# Substitutions in a nanobody against a phage head-tail adapter protein

The starting design was a nanobody (VHH) modelled against the strands and adjoining loops of a phage head-tail adapter protein from Paenibacillus. All structures and binding effects described here were computed, not measured.

Target sequence: MLHFMQQSCTIRRLKVTWDEYNSPTSEEWITLGKVRSRWRRKQFQALGPDANGAKHQVRERYRLYLPLWADIQAGDLVYAQHDPEPFEVSASCRIGTSHKEVEVERVRSL

Starting nanobody: EVQLQASGGGLVQPGGSLRLSCAASGIMWPTSNWSWYRQAPGKQREVVATILYIHYSYYQDSVEGRFTISRDMAKNTVYLQMNSLKPEDTAVYFCNAKNAPSIMRYYWGQGTQVTVSS

Predicted structure:
Amino acid sequence: MLHFMQQSCTIRRLKVTWDEYNSPTSEEWITLGKVRSRWRRKQFQALGPDANGAKHQVRERYRLYLPLWADIQAGDLVYAQHDPEPFEVSASCRIGTSHKEVEVERVRSL
Amino acid sequence: EVQLQASGGGLVQPGGSLRLSCAASGIMWPTSNWSWYRQAPGKQREVVATILYIHYSYYQDSVEGRFTISRDMAKNTVYLQMNSLKPEDTAVYFCNAKNAPSIMRYYWGQGTQVTVSS
């Protein structure tokens, strides 16, 4: 049971600073921390070449299982262990009795 | 070098619709954030809509419910669908892109004029 969330992930959140005219003056991704996680693949979808005619892109979707104490919300970036390309957290978050569930999505080039 | 080109502006009557496009040439990072800004004569440039990476988006209060930002990853293009246009929406609209995980470079497009009048 101690190993059901066997991979760490890093969560980052966008912090926007606004001026008195409600215009953003700075945007900074803040690292919130590392948490234990379990990843379940939901979809792998080919998107074809990008507009520059470069490598094929793929869309990957996962269900992500996290501890109840994890601070995570829609729009956050989640980095899988040893993977520099993040996933985006979708707008939905399901809170169970023993864990949180979010859906995450990434588009990357092969 | 990445270049952004905004297009789709024009003259419309109040209540009309327009769809702006912002296409990037060159290599864009998949984690880039994209925003639409607008600037009316004599006013400061203001953010209208932002899309974080793929789907998550947020809007200026005055356009929420009327404008929709979206992204086509395959075409490296961001759109702003503008419905129920008002004279107050008259401005030059600009697009901007930046890398989400590390904001190393900001890319700006040339603006496209939107005019809402009778």
């Amino acid at each position: 049971m101690l190993h059901f969330m066997q991979q760490s992930c890093t969560i980052r959140r966008l912090k926007v600073t606004w001026d008195e005219y409600n215009s953003p003056t700075s945007e900074e991704w803040i690292t919130l921390g590392k948490v234990r996680s379990r990843w379940r693949r939901k979809q792998f979808q080919a998107l074809g070449p990008d507009a520059n005619g470069a490598k094929h892109q793929v869309r990957e979707r996962y269900r992500l299982y996290l501890p109840l104490w994890a601070d995570i919300q829609a729009g956050d970036l989640v980095y899988a262990q040893h993977d520099p390309e993040p996933f985006e957290v979708s707008a939905s978050c399901r809170i169970g009795t023993s864990h949180k569930e979010v859906e995450v999505e990434r588009v990357r080039s092969l | 070098e990445v270049q952004l080109q905004a297009s789709g502006g024009g003259l419309v009557q109040p209540g009309g619709s327009l769809r702006l496009s912002c296409a990037a040439s060159g290599i864009m990072w998949p984690t880039s954030n994209w925003s639409w800004y607008r600037q009316a004569p004599g006013k400061q440039r203001e953010v209208v809509a932002t899309i974080l990476y793929i789907h998550y988006s947020y809007y200026q209060d005055s356009v929420e419910g009327r404008f929709t930002i979206s992204r086509d990853m395959a075409k490296n293009t961001v759109y702003l669908q503008m419905n129920s246009l008002k004279p107050e929406d008259t401005a030059v609209y600009f697009c901007n892109a930046k890398n989400a995980p590390s904001i190393m470079r900001y890319y700006w497009g040339q603006g496209t004029q939107v005019t809402v009048s009778s």

Numbering runs sequentially along each chain and follows no antibody scheme. In the binder's CDR2, Tyr53 hydrogen-bonded to the backbone of target Pro86 and Val107, while Ile54, His55 and Tyr56 made backbone hydrogen bonds to target Glu88. CDR1 touched target Pro86, CDR3 Lys98 formed a salt bridge with target Glu27, and the framework rested on the target's Trp18 loop.

## 1. I54L, Y56I, Y58H, P101A

With three substitutions in CDR2 and one in CDR3, predicted binding was weaker than for the start. The lost tyrosines had covered target Ala74, Gly75 and Trp18. Smaller side chains may have covered less, but the variant could not be placed reliably.

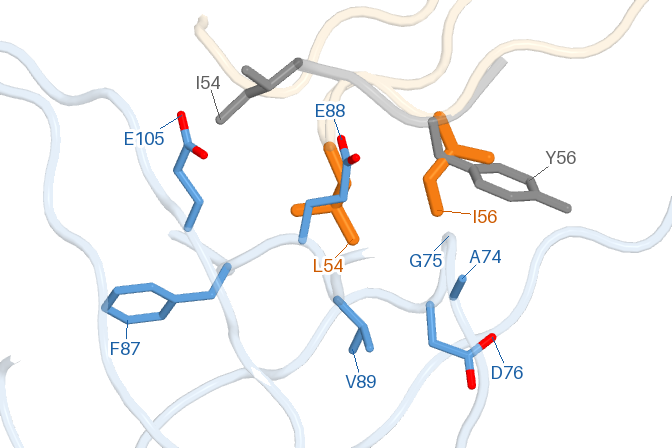
I54L and Y56I overlaid on the earlier pose near target Ala74, Glu88 and Glu105, with old side chains gray, new ones orange and target residues blue. Each close-up shows one of several predicted models, with close polar atoms joined by dashes; the text counts only contacts that most of the models share.

## 2. Y53L, H55G, Y56S, I103D

This variant underperformed the start in silico and had no dependable pose. It stripped three rings from CDR2, including His55, which had hydrogen-bonded to target Glu105. CDR3 Asp103 also put a negative charge where isoleucine had touched target Glu27, possibly causing repulsion.

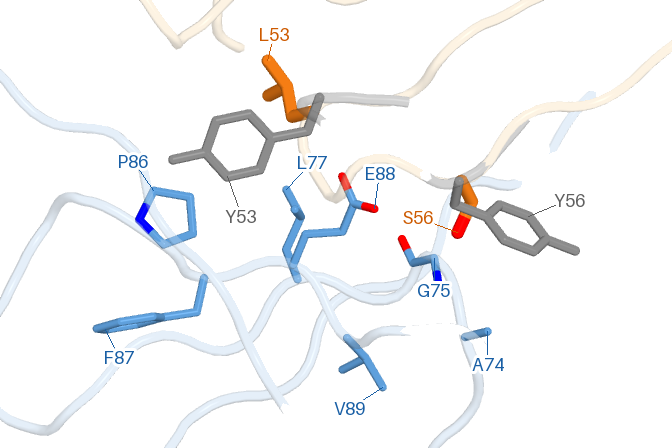
Y53L and Y56S overlaid on the earlier pose near target Gly75, Leu77 and Glu88.

## 3. G26K, I27L, L52F, Y53D

These substitutions were predicted to be deleterious, so the start remained the running best. CDR1 positions 26 and 27 had made no lasting contact, whereas binder Leu52 had touched target Leu14. Asp53 may have been repelled by target Glu88, though the pose was too uncertain to tell.

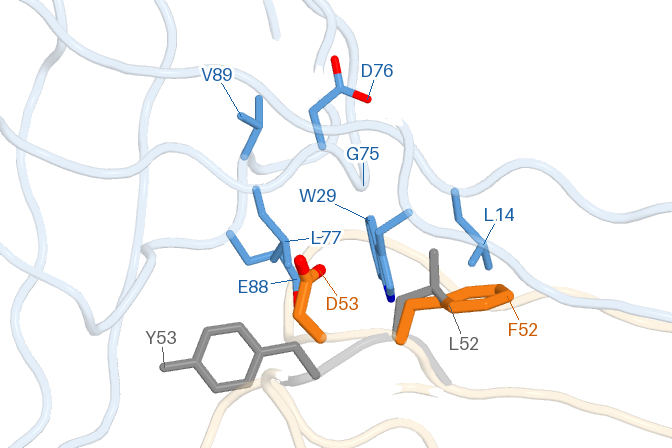
Y53D and L52F overlaid on the earlier pose near target Leu14, Leu77 and Glu88.

## 4. M28T, T50I, Y53F, I54L

Predicted binding was much stronger, and this variant became the running best. In CDR2, Ile50 reached target Leu14 and Glu27, where threonine had made no lasting contact. Phe53 gave up tyrosine's hydrogen bonds but met target Leu77 and bonded to target Glu88 through its backbone. Leu54 added contact with target Val107, while CDR1 Thr28 stayed uninvolved.

The pose shifted, letting binder Ser35 and Tyr37 hydrogen-bond to target Glu27. Better nonpolar packing plausibly helped, though no single substitution could be credited.

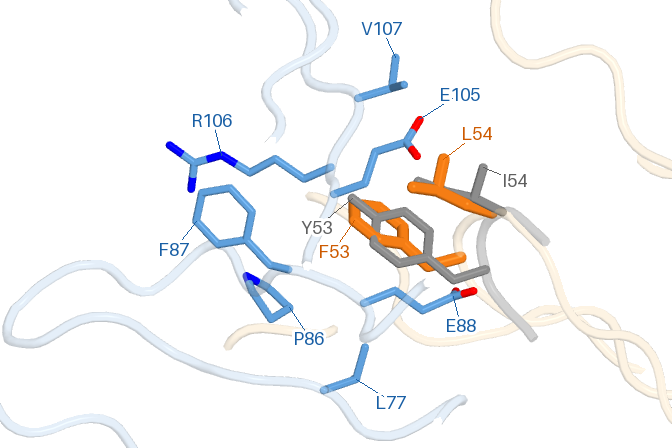
Y53F and I54L beside target Leu77, Glu88, Arg106 and Val107.

## 5. S102L

S102L greatly underperformed the running best in silico. This CDR3 serine had made no lasting contact, and leucine only grazed target Pro84. The binder shifted, however, and its Tyr37 lost packing against target Ser26 and Glu27, suggesting an indirect cost in this setting.

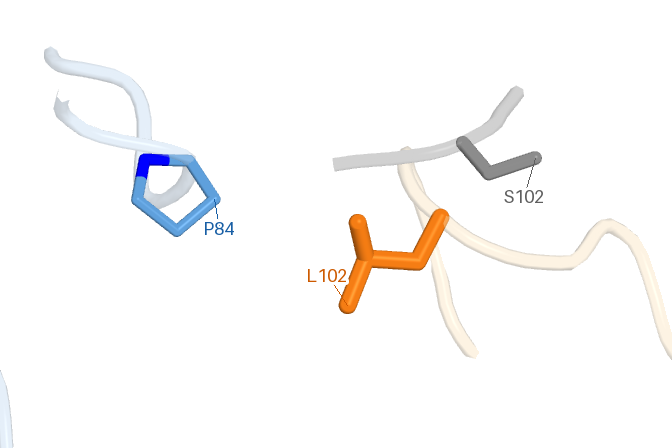
S102L beside target Pro84.

## 6. F53L

F53L was predicted to be beneficial and was carried forward. The CDR2 leucine kept contact with target Leu77 and Glu88, including the backbone hydrogen bond, and touched target Phe87 instead of Arg106. A smaller, branched side chain may have fitted this partly nonpolar patch better than a flat ring.

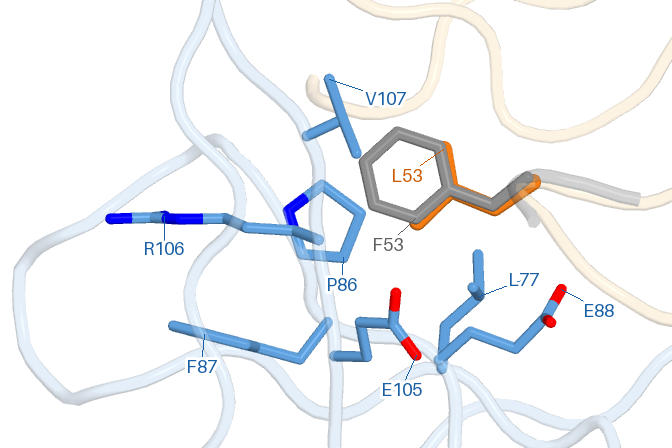
F53L among target Leu77, Phe87, Glu88 and Arg106.

## 7. P30S, Y56R, Y59M, P101I

This combination was predicted to be neutral and was not kept. Binder Arg56 retained only target Ala74 of tyrosine's partners, and Ser30 loosened its contact with target Glu85. CDR3 Ile101 gained contact with that glutamate, so gains and losses may have cancelled.

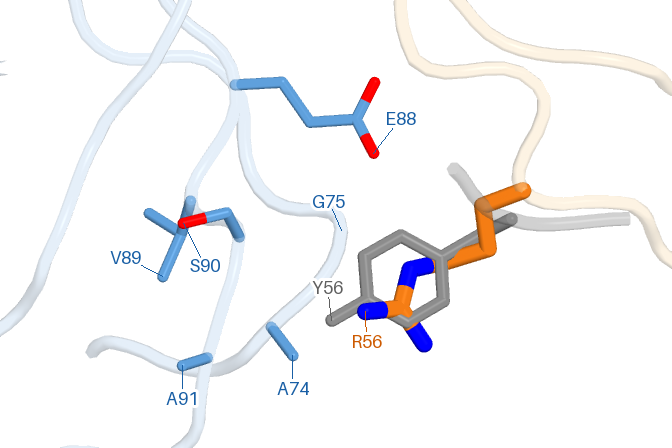
Y56R beside target Ala74, Gly75, Glu88 and Ser90.

## 8. M104P

Predicted binding was weaker with M104P. Neither residue engaged the target steadily from this CDR3 position, yet binder His55 lost its hydrogen bonds to target Glu88 and Glu105. Proline restricts the backbone and may have changed how the binder sat.

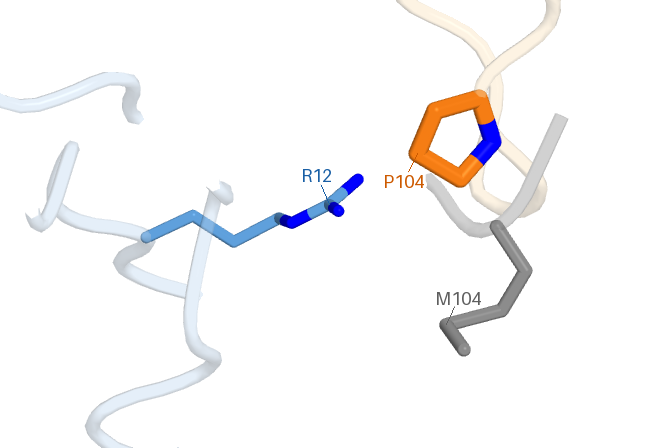
M104P near target Arg12.

## 9. Y59F

Y59F, which removed one hydroxyl from CDR2, underperformed in silico. Neither ring made lasting target contact, so local contacts did not explain the result. Elsewhere, binder Ser32 and Lys98 lost hydrogen bonds to target Trp29 and Glu27, respectively.

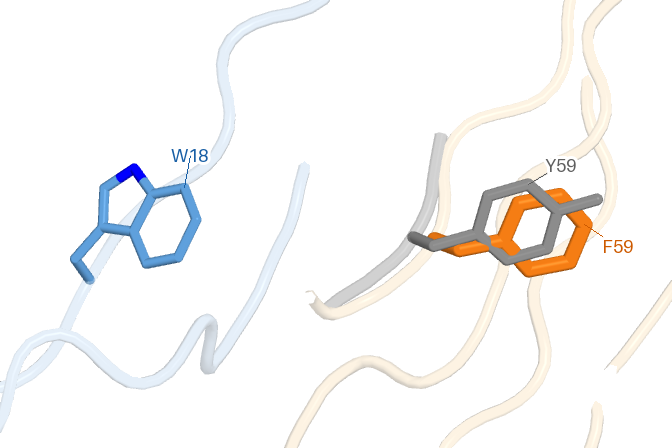
Y59F near target Trp18.

## 10. Y56S

Y56S was predicted to be strongly deleterious. The CDR2 tyrosine had lain across target Ala74, Gly75, Glu88 and Ser90, whereas serine offered only a hydrogen bond to that glutamate. Alanine and glycine leave backbone surface open for a large side chain to cover, and the polar bond apparently could not replace that coverage.

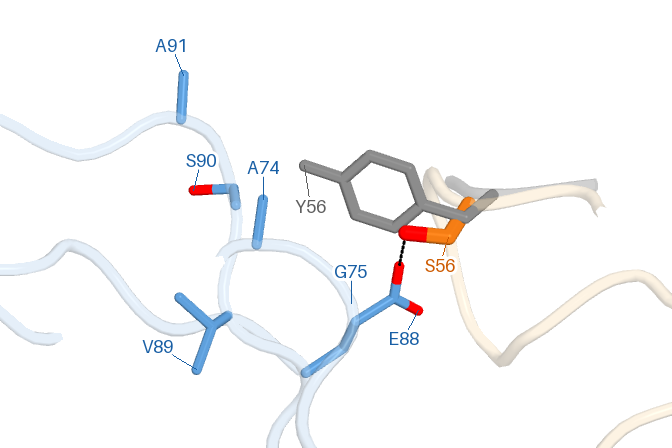
Y56S beside target Ala74, Gly75, Glu88 and Ser90.

## 11. I50Q, L52N, L53N, P101W

Predicted binding was much weaker, and no reliable pose emerged. Polar amides replaced CDR2 side chains that had contacted target Leu14, Trp29 and Leu77, nonpolar surface that would poorly repay an amide's loss of water. Binder Trp101 might also have crowded target Pro84.

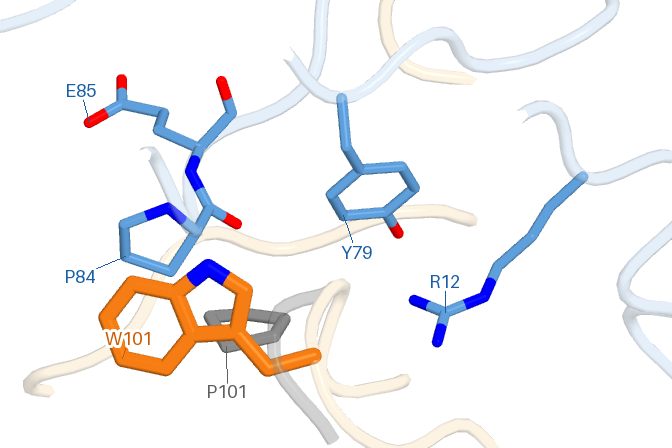
P101W overlaid on the earlier pose near target Arg12, Tyr79 and Pro84.

## 12. Y106W

Y106W left predicted binding essentially unchanged and was not kept. The larger CDR3 ring reached target Glu27, but binder Lys98 lost its hydrogen bond to that residue's backbone, perhaps an even trade.

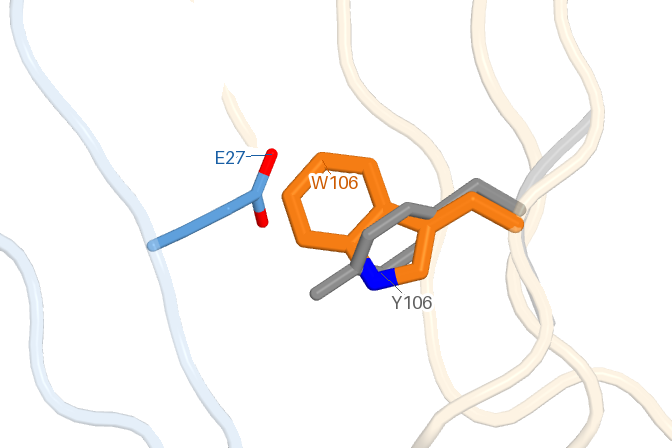
Y106W beside target Glu27.

## 13. H55E, Y56N, Y58L, P101Y

This variant underperformed by a wide margin in silico. Binder Glu55 lost histidine's hydrogen bonds to target Glu88 and Glu105, plausibly because like charges repel. Asn56 also gave up tyrosine's broad coverage. New contact between binder Tyr101 and target Glu85 evidently did not compensate.

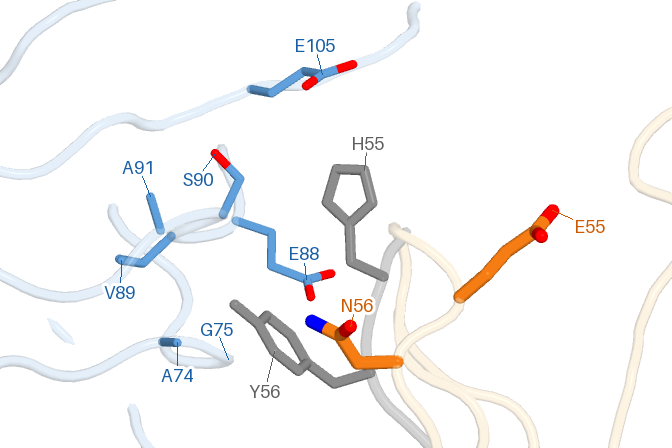
Y56N and H55E beside target Ala74, Glu88 and Glu105.

## 14. S32H, N33V, A100V, P101T

These substitutions together outperformed the running best in silico and were carried forward. In CDR3, Val100 settled against target Trp29 and Leu77 while keeping its backbone hydrogen bond to target Tyr79, and the Thr101 backbone bonded to target Arg12. CDR1 positions 32 and 33 lost their hydrogen bonds, although Val33 still touched target Trp29. Nonpolar contact around that indole may have helped offset the loss.

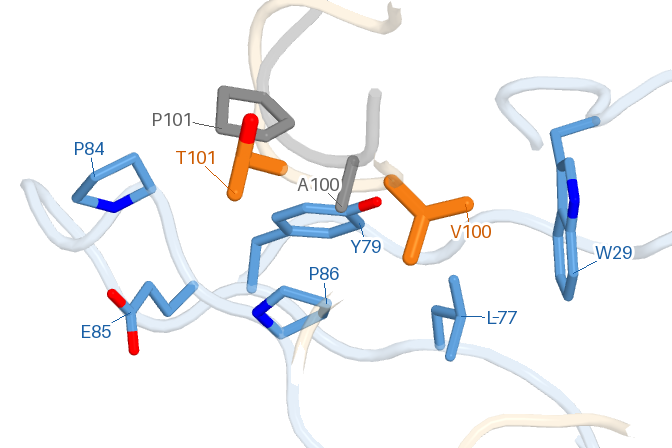
A100V and P101T near target Trp29, Leu77, Tyr79 and Pro84.

## 15. Y58E

With Y58E, predicted binding was much weaker than for the new running best. The CDR2 tyrosine had spanned target Leu14 and Trp18, but glutamate reached only the latter, and binder His55 lost its bond to target Glu105. A carboxylate probably suited this hydrophobic patch poorly.

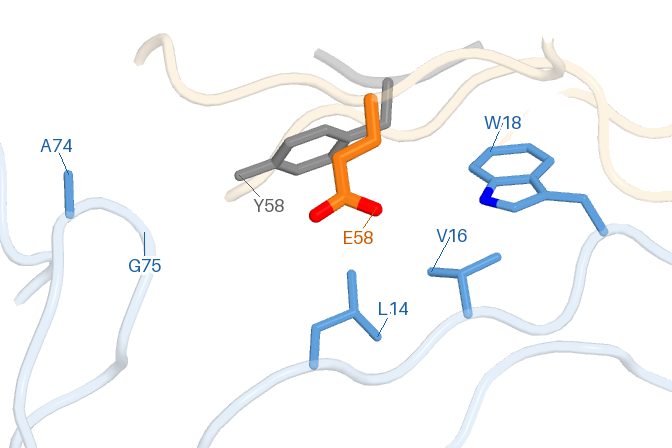
Y58E beside target Leu14, Val16 and Trp18.

## 16. P30I, I50T, Y56I, S102L

This set was predicted to be neutral, leaving the running best unchanged. Binder Thr50 traded packing on target Leu14, Val16 and Trp18 for a hydrogen bond to target Glu27, and Ile56 covered less than tyrosine. Leu102 kept the backbone bonds that serine now made to target Arg12 and Pro84, and added contact with target Tyr79. The altered CDR3 or the accompanying substitutions may explain the contrast with variant 5.

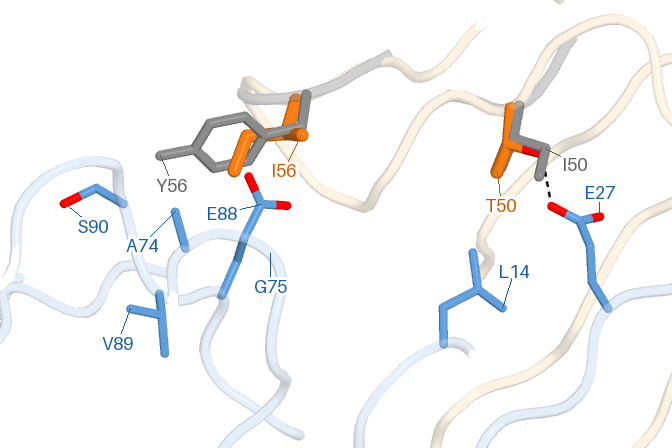
Y56I and I50T near target Leu14, Glu27, Ala74 and Glu88.

## 17. V33L, L52Q, L53F, Y59H

Together these were predicted to be strongly deleterious. Binder Leu33 and Gln52 preserved their positions' contacts, and Gln52 added a hydrogen bond to target Gly75. Phe53, however, lost contact with target Leu77. This agreed with the earlier preference for leucine, without isolating the cause.

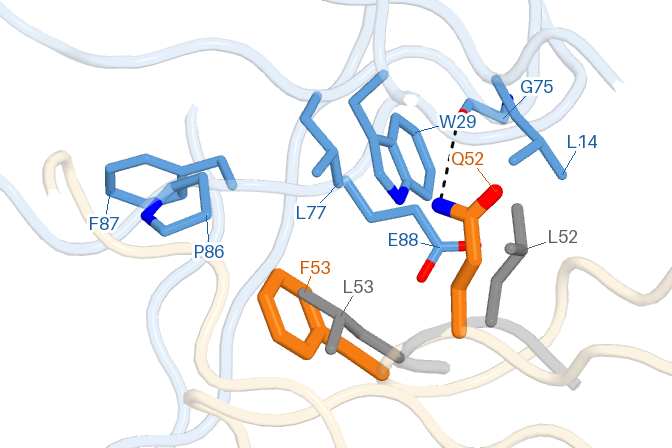
L53F and L52Q near target Trp29, Gly75, Leu77 and Glu88.

## 18. L52G, L53I, Y56W, Y59R

Predicted binding was weaker with these CDR2 substitutions. Binder Ile53 and Trp56 both made broad contact, but Gly52 had no side chain to lay against target Trp29 and Gly75. That loss, or glycine's flexibility, may have outweighed the new packing.

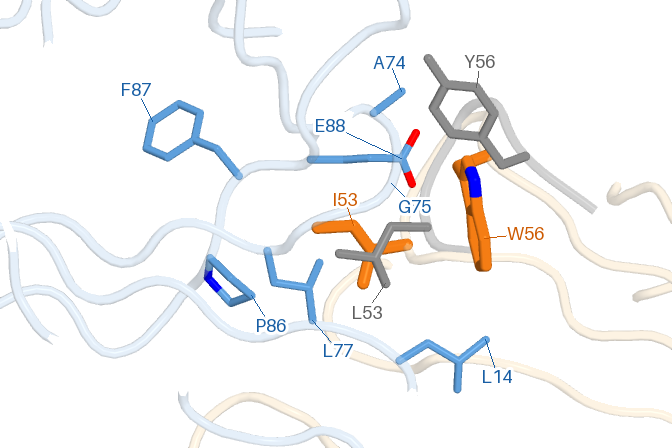
Y56W and L53I near target Leu14, Gly75, Leu77 and Glu88.

## The best design and what the target favored

Variant 14 was the overall best, with much stronger predicted binding than the start. It carried M28T, S32H, N33V, T50I, Y53L, I54L, A100V and P101T.

Final nanobody: EVQLQASGGGLVQPGGSLRLSCAASGITWPTHVWSWYRQAPGKQREVVAIILLLHYSYYQDSVEGRFTISRDMAKNTVYLQMNSLKPEDTAVYFCNAKNVTSIMRYYWGQGTQVTVSS

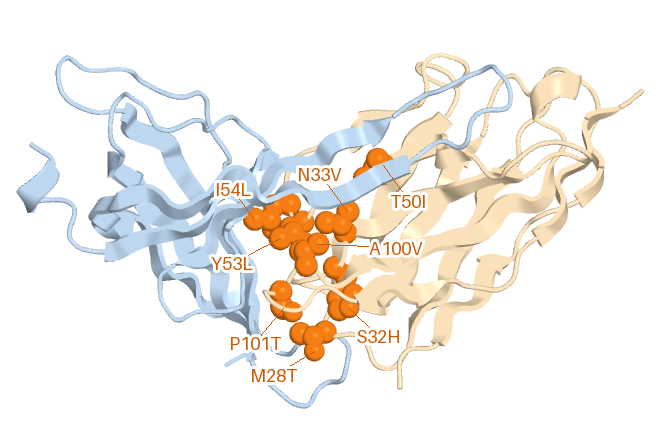
The final complex, with the target pale blue, the binder pale orange and side chains that differ from the start as orange spheres.

The predictions favored a largely hydrophobic CDR2 whose backbone at positions 53 to 55 hydrogen-bonded to target Glu88. Single substitutions supported leucine at binder position 53 against target Leu77, tyrosine at 56 over target Ala74 and Gly75, and tyrosine at 58 against target Leu14 and Trp18. Grouped substitutions suggested, less firmly, aliphatic residues at binder positions 33, 50, 52 and 100 around target Leu14 and Trp29. Polar partners met the acidic residues: binder His55 for target Glu105, and binder Ser35, Tyr37 and Lys98 for target Glu27.

The predictions disfavored variants with acidic residues in CDR2, small polar residues at binder position 56, or replacements for Leu52. Even positions without lasting target contact needed care, as M104P and Y59F showed.